# Side-chain preferences of a minibinder against a DUF7344 domain

The binder covered a mostly helical surface of a DUF7344 domain-containing protein from Halobacteriales, where a nonpolar patch lay among glutamates and arginines. The starting design, a 76-residue minibinder, met this surface with its first and third helices and a loop. All structures were modelled, and every statement about binding is a prediction from a computed interface rather than a measurement.

Target sequence: MGERGSDVELTPELTFELLSDRRRRYALAYLSRRNQPVSMEELARHIAAWEGNVSVSEVDDRTVERIKMTLYHNHIPKLSAAGLLERGERNGGQVLEPTDKVNQVEAELQMGLEDGPKKHYTT

Starting binder sequence: SEEEEDEENSKDYKKKKDIFKEFMSLVKKFGGDTKKMMKIIKKFKKKLKKALKDDFEYFFKLMMRFMEMALKEMQQ

Predicted structure:
Amino acid sequence: MGERGSDVELTPELTFELLSDRRRRYALAYLSRRNQPVSMEELARHIAAWEGNVSVSEVDDRTVERIKMTLYHNHIPKLSAAGLLERGERNGGQVLEPTDKVNQVEAELQMGLEDGPKKHYTT
Amino acid sequence: SEEEEDEENSKDYKKKKDIFKEFMSLVKKFGGDTKKMMKIIKKFKKKLKKALKDDFEYFFKLMMRFMEMALKEMQQ
């Protein structure tokens, strides 16, 4: 894949691909809520807590490390290439910030957050 | 094994992507025909239910939203 600039358009196809993964949806929603730079450690810990249905203080460190590697090698590169987040460094560690482009998928993200327990399909 | 699980996950992702691409192609082709589109929607709802173990409701909503966006754009 060649270089992707700020001109990357969020087509329906790209949006579908990016939001097809629950961790990517959670990550974008979390970053948007924090309104400040977020470390890879913090993001991975909150994903682990969410997936394990536990508080962040109860999350197993090995699980956090596995999620950090998945974020680093897969999810963050995909989101960054689409222009949805930017990577930076602070205090010797990688930090993440959402871009204004997240506003273009806010409705789609909110649909994913509203999916809690099973919904009933009655006619 | 892990290798089988990784291959199966990759297959599921490709299947979802292929279903979406096919659906959008049909929307572009037949979007002006309400009766045909209703049949296509019902067909693809079944395809998604079969292809997905989780997240069916989310993906169906997403598919419908992008259909609406495409239909709106075609009317310009």

At the outset, binder Phe20, Phe59, Leu62 and Phe66 covered the patch around target Pro12, Thr15 and Phe16. Binder Tyr13 and Lys17 engaged target Glu17, while binder Asp55 paired with target Arg22 and Arg25. A script chose the edits, all of them in the binder. Each variant was made from, and compared with, the best design so far, called the baseline.

## N9I

N9I was predicted to be neutral. Neither asparagine nor isoleucine at this helix 1 position kept a steady contact with the target, so the added hydrophobic surface apparently had nothing to cover. The starting design remained the baseline.

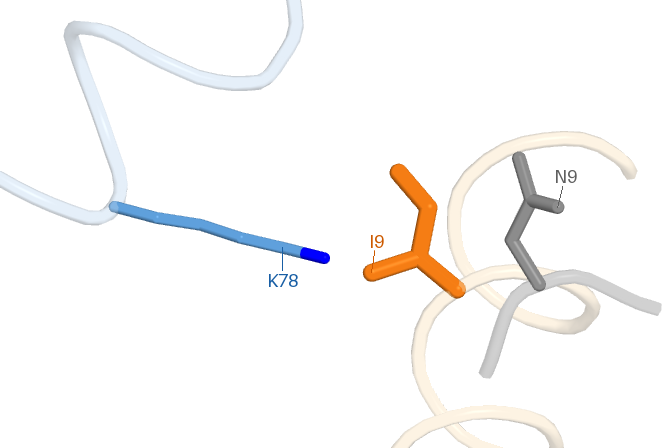
N9I near target Lys78, with the old binder laid onto the new pose, the old side chain in gray, the new one in orange and target residues in blue. Throughout, dashed lines are the polar contacts of just the one model drawn; some don't hold up in repeat predictions, and the text doesn't count them.

## F59L

The calculation strongly favored F59L. In helix 3, leucine packed against target Phe16 and Ser20 just as phenylalanine had, and binder Tyr13 gained a hydrogen bond to the backbone of target Glu17. The contacts hardly explain so large a gain, though a smaller, nonaromatic side chain may have let the helices seat better. This variant became the baseline.

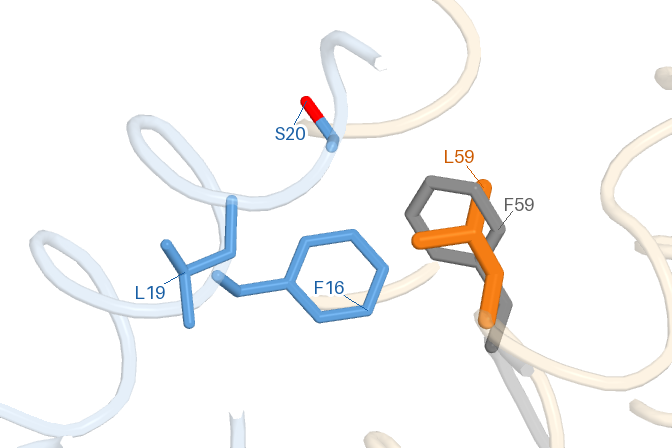
F59L beside target Phe16, Leu19 and Ser20.

## Y13V/D55E/L62F

Y13V/D55E/L62F underperformed severely in silico, and no reliable pose emerged. In the baseline, binder Tyr13 hydrogen-bonded to target Glu17, Asp55 paired with target Arg25, and Leu62 lay against target Phe16 and Glu108. Removing a hydroxyl, lengthening an acid or enlarging a packed side chain could each have done harm. The edits were discarded.

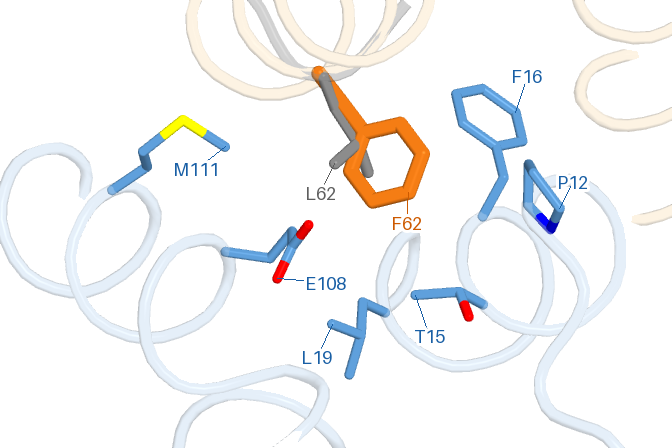
L62F among target Pro12, Thr15, Phe16, Leu19, Glu108 and Met111.

## Y13W/D54G/D55G

The predicted effect of Y13W/D54G/D55G was strongly negative, and the baseline stood. Tryptophan still packed against and hydrogen-bonded to target Glu17, but lost the bond to its backbone. The loop glycines gave up contact with target Arg22 and the salt bridge to Arg25, and may also have loosened the loop. Binder Lys16 and Lys17 lost contacts too, so the damage had no single evident source.

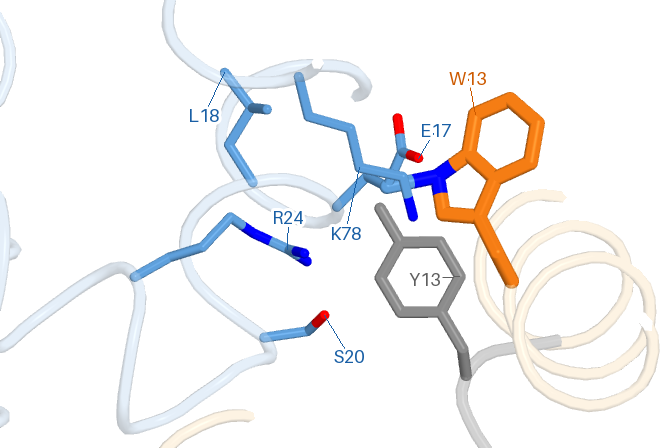
Y13W with target Glu17, Leu18, Ser20, Arg24 and Lys78.

## K16L/F20I/L62F

K16L/F20I/L62F was predicted to be highly deleterious and was dropped. The model could not place this binder with confidence. Binder Lys16 had hydrogen-bonded to the backbone of target Ser20, which a leucine side chain cannot do, and binder Phe20 and Leu62 had both rested on target Phe16. L62F had now appeared in two variants without a dependable pose, though never alone.

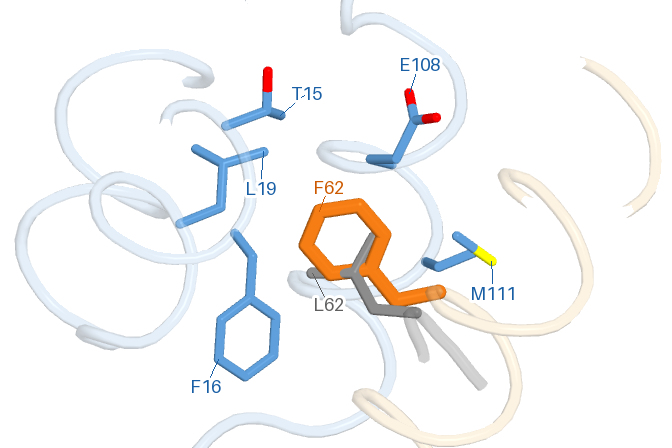
L62F near target Thr15, Phe16, Leu19, Glu108 and Met111.

## L62I

L62I was disfavored by the calculation, so leucine stayed. Isoleucine retained the contacts with target Phe16 and Glu108 and also reached Met111, so lost contacts do not explain the result. Its branch next to the backbone may have suited this helix 3 site less well than leucine's shape.

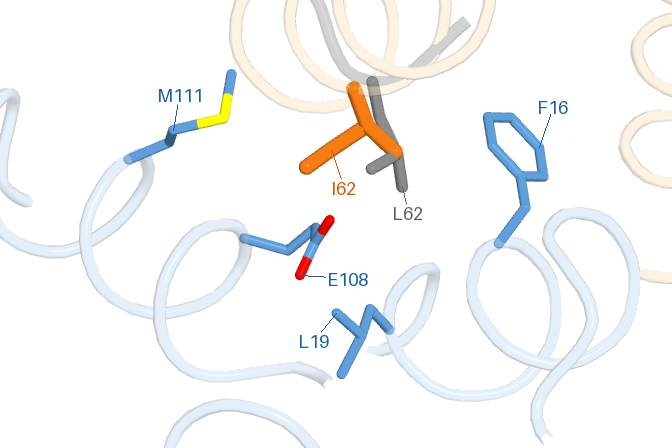
L62I against target Phe16, Leu19, Glu108 and Met111.

## N9I/Y13N/D54K

N9I/Y13N/D54K outperformed the baseline in silico and replaced it. Asn13 left the tyrosine's partner, target Glu17, to pack against and hydrogen-bond with target Asp21, a role suited to a short amide. Ile9 only grazed Asp21, and Lys54 lost the aspartate's faint contact with target Arg22. Near the binder's N-terminus, Glu2 and Glu3 reached target Arg66, and Asp6 formed a salt bridge with target Arg23. This wider footprint may explain the gain, which cannot be assigned to one edit.

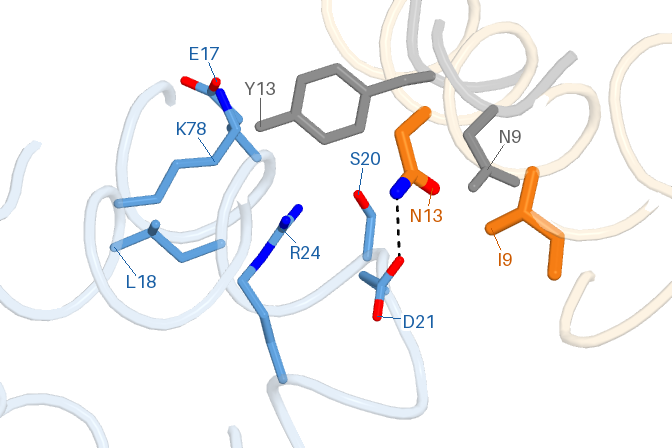
Y13N and N9I near target Glu17, Ser20, Asp21, Arg24 and Lys78.

## D6N/L59Q/F66R

D6N/L59Q/F66R was expected to hurt binding greatly, and its pose was unresolved. Binder Asp6 lost the charge that had paired with target Arg23. Polar side chains replaced Leu59, which had covered target Phe16 and Ser20, and Phe66, which had covered target Pro12, Thr15 and Glu108. Burying polar groups against a largely nonpolar patch was a plausible cost. None of the edits was kept.

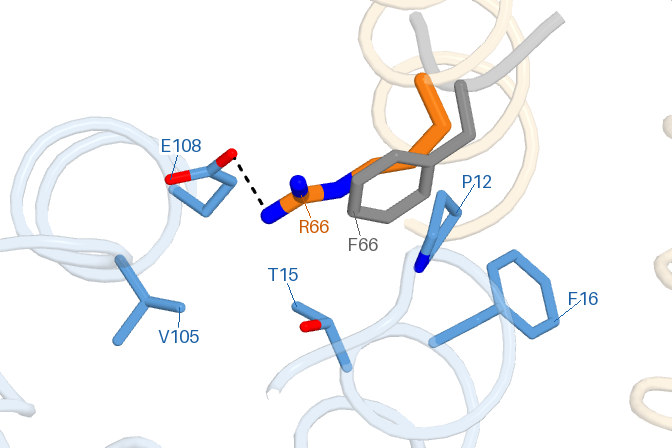
F66R with target Pro12, Thr15, Phe16, Val105 and Glu108.

## E2S/K16A/R65H

E2S/K16A/R65H was predicted to be beneficial. Binder position 2 exchanged its salt bridge with target Arg66 for a backbone hydrogen bond. Ala16 gave up the lysine's contacts with target Ser20, against which binder Asn13 now packed. In helix 3, His65 traded a salt bridge with target Glu108 for a hydrogen bond and packed against both Glu108 and Met111. Closer packing by shorter side chains may have outweighed the lost charge pairs. All three edits entered the baseline, their separate contributions unknown.

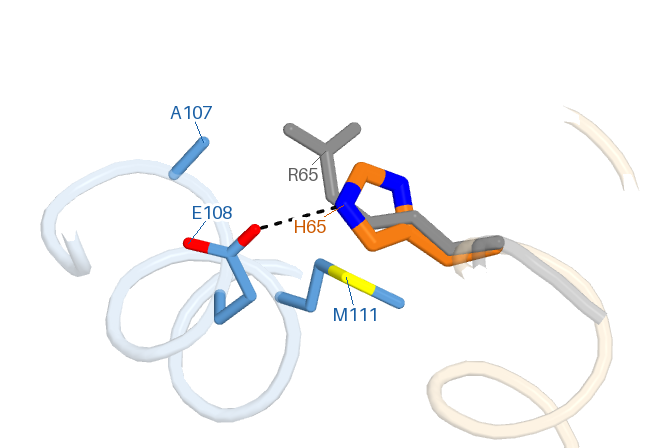
R65H beside target Ala107, Glu108 and Met111.

## A16G/F20I/F66L

The calculation strongly disfavored A16G/F20I/F66L, which was set aside. Ile20 kept target Phe16 but lost Pro12 and Glu13, while Leu66 kept target Pro12 and Thr15 and exchanged Glu108 for Phe16. Gly16, like alanine, only brushed the target, but may have weakened helix 1. Binder Met24 reached target Pro12, evidently without compensating.

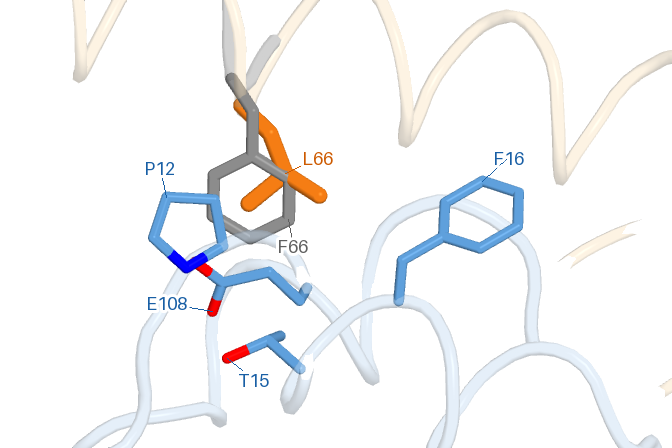
F66L against target Pro12, Thr15, Phe16 and Glu108.

## F20I

On its own, F20I had a large negative predicted effect, and phenylalanine was retained. The ring had spanned target Pro12, Glu13 and Phe16, whereas isoleucine reached only Phe16. Hydrophobicity without that breadth appeared insufficient here. This edit could account for much of the loss in the two earlier variants containing it, although their other edits were not thereby cleared.

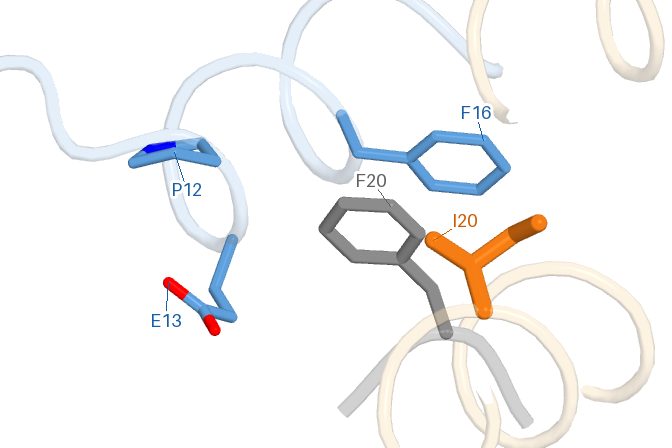
F20I facing target Pro12, Glu13 and Phe16.

## S2T/M24K/F66Y

S2T/M24K/F66Y underperformed in silico and was not adopted. Tyr66 preserved the ring's packing and added a hydrogen bond to target Glu108. Lys24 formed a salt bridge with target Glu13, but binder Lys21 and Lys28 lost their contacts with that residue, suggesting that one lysine had merely displaced others. Thr2 lost the backbone hydrogen bond to target Arg66. The new polar contacts thus brought no net predicted gain.

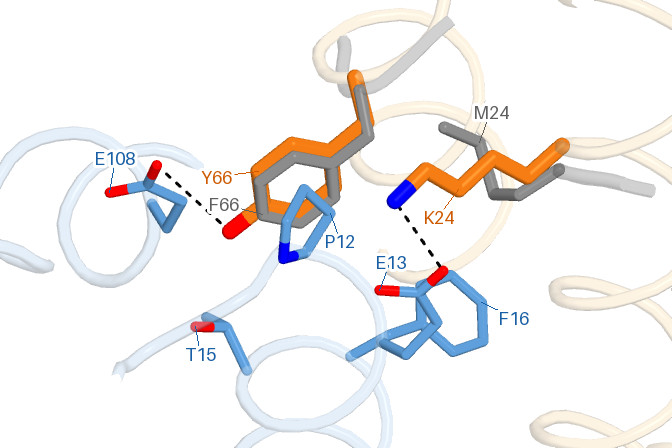
F66Y and M24K with target Pro12, Glu13, Thr15, Phe16 and Glu108.

## D6Q/M24K/Y58E

D6Q/M24K/Y58E was predicted to be markedly deleterious, leaving the baseline unchanged. Gln6 lost the salt bridges to target Arg23 and Arg66, and Lys24 again took over target Glu13 from binder Lys28. In helix 3, Glu58 still touched target Arg25 and Gly112, but lacked the tyrosine's packing on Met111 and its hydrogen bond to the Glu108 backbone. Replacing that ring with an acid near other acids may have been costly, although the edit was not isolated.

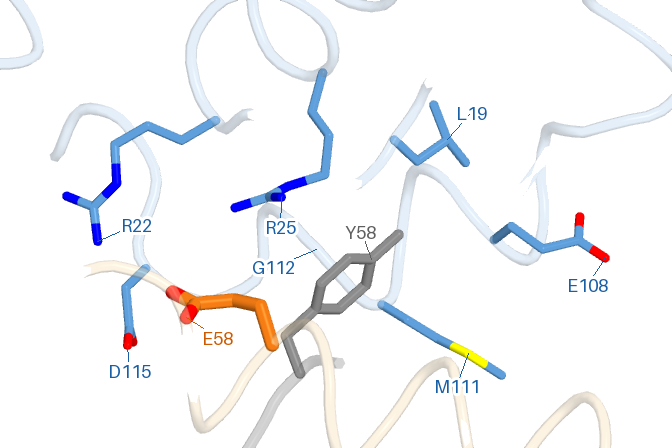
Y58E among target Arg22, Arg25, Glu108, Met111, Gly112 and Asp115.

## K28L/L59I/M69R

K28L/L59I/M69R scarcely changed predicted binding and was not carried forward. Leu28 gave up a salt bridge to target Glu13, while Arg69 made one with target Glu108, so these changes may have offset each other. Ile59 packed against target Phe16 and Ser20 as leucine had, suggesting that this site tolerated another aliphatic shape.

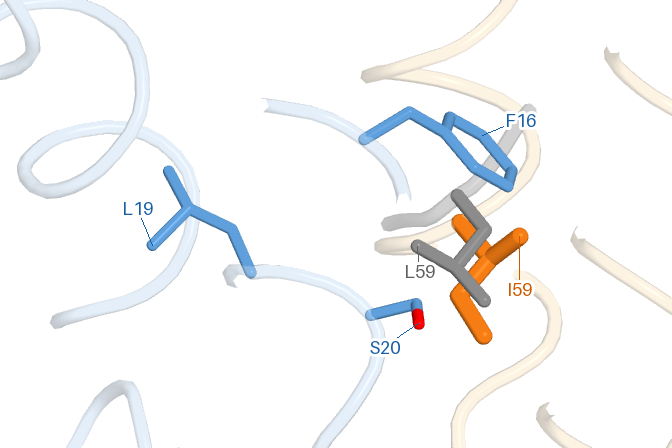
L59I beside target Phe16, Leu19 and Ser20.

## D6M

The calculation rated D6M as neutral, so aspartate remained. Methionine abandoned the salt bridges to target Arg23 and Arg66 and packed against target Thr70 and His73. Binder Glu5 took over Arg23, while Asn13 and Lys17 lost contacts. The start of helix 1 seemed able to settle in alternative ways of similar predicted merit.

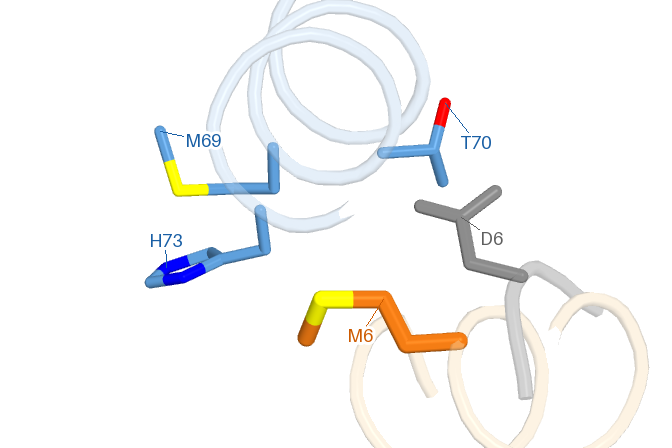
D6M near target Met69, Thr70 and His73, with the old binder laid onto the new pose.

## D12I/N13Y/L59F

D12I/N13Y/L59F was expected to hurt considerably and was rejected. Position 12 had no steady target contact before or after. Tyr13 packed against target Ser20 and Asp21, exchanging the hydrogen bond to Asp21 for one to the Arg22 backbone. Phe59 kept leucine's partners, but it reversed an edit that had been strongly favored alone, making it the likeliest contributor.

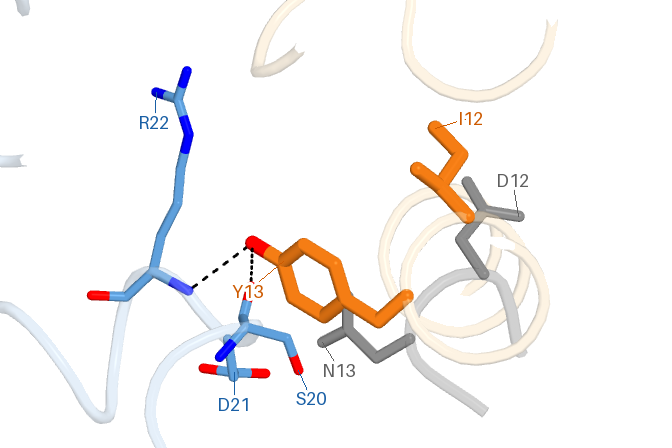
N13Y and D12I with target Ser20, Asp21 and Arg22.

## D6N/F20H/K61E

The predicted effect of D6N/F20H/K61E was negative, and the baseline held. His20 kept a ring on target Pro12 and Phe16 but lost Glu13, and its polarity may have suited the patch poorly. Asn6 traded its arginine partners for packing against target Thr70. Glu61 lost the lysine's hydrogen bond to the backbone of target Met111, which a carboxylate cannot donate. The individual costs could not be separated.

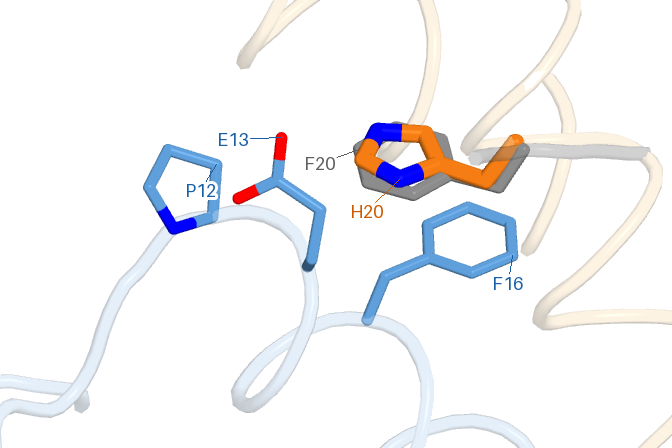
F20H facing target Pro12, Glu13 and Phe16.

## L59V

L59V performed about as well as the baseline in silico and was not kept. Valine still packed against target Phe16 and Ser20, and binder Phe66 gained contact with Phe16, while binder Asn13 and Lys21 lost some packing. Position 59 apparently accommodated even a small aliphatic side chain.

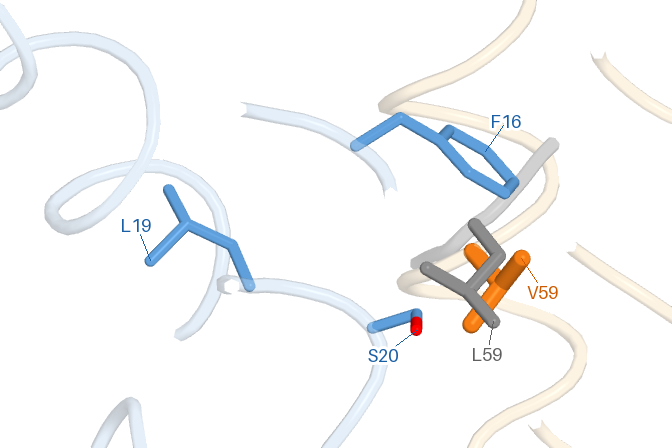
L59V beside target Phe16, Leu19 and Ser20.

## The final design and the preferences of the target

The best design was the baseline established by E2S/K16A/R65H. It carried E2S/N9I/Y13N/K16A/D54K/F59L/R65H relative to the start, which it far outperformed in silico, and its interface was modelled with confidence.

Final binder sequence: SSEEEDEEISKDNKKAKDIFKEFMSLVKKFGGDTKKMMKIIKKFKKKLKKALKKDFEYLFKLMMHFMEMALKEMQQ

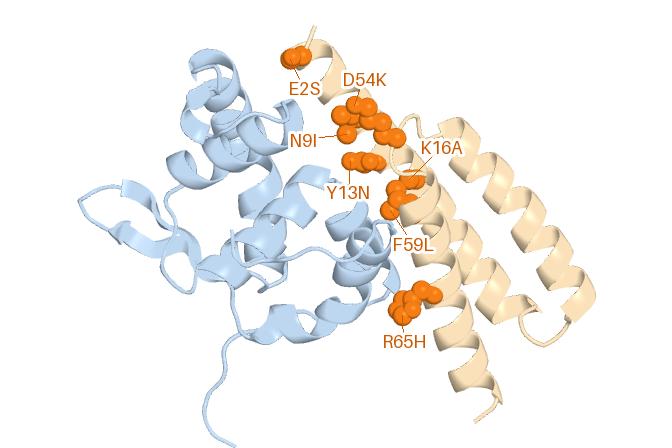
The final complex, with the target in pale blue, the binder in pale orange and the side chains that differ from the start as orange spheres.

The predictions favored precisely shaped nonpolar side chains around target Pro12 and Phe16, and single edits gave the firmest evidence. Binder position 20 preferred a broad phenylalanine ring to isoleucine, and position 62 preferred leucine to isoleucine. Position 59 favored an aliphatic residue over phenylalanine, with leucine, valine and probably isoleucine about equal. Phe66 and Tyr58 completed the packed surface, and every variant replacing them was disfavored, though always alongside other edits.

At the rim, the favored design placed Asp55 against target Arg22 and Arg25, Asn13 at target Asp21, His65 against target Glu108 and Met111, and lysines near target Glu13 and Glu17. These choices were less firmly established, and the salt bridges of binder Asp6 were replaceable without predicted loss. Overall, the calculations argued against shrinking the ring at position 20 or restoring one at 59 and, more tentatively, against enlarging position 62, removing the loop's Asp55, or putting polar groups on the nonpolar patch.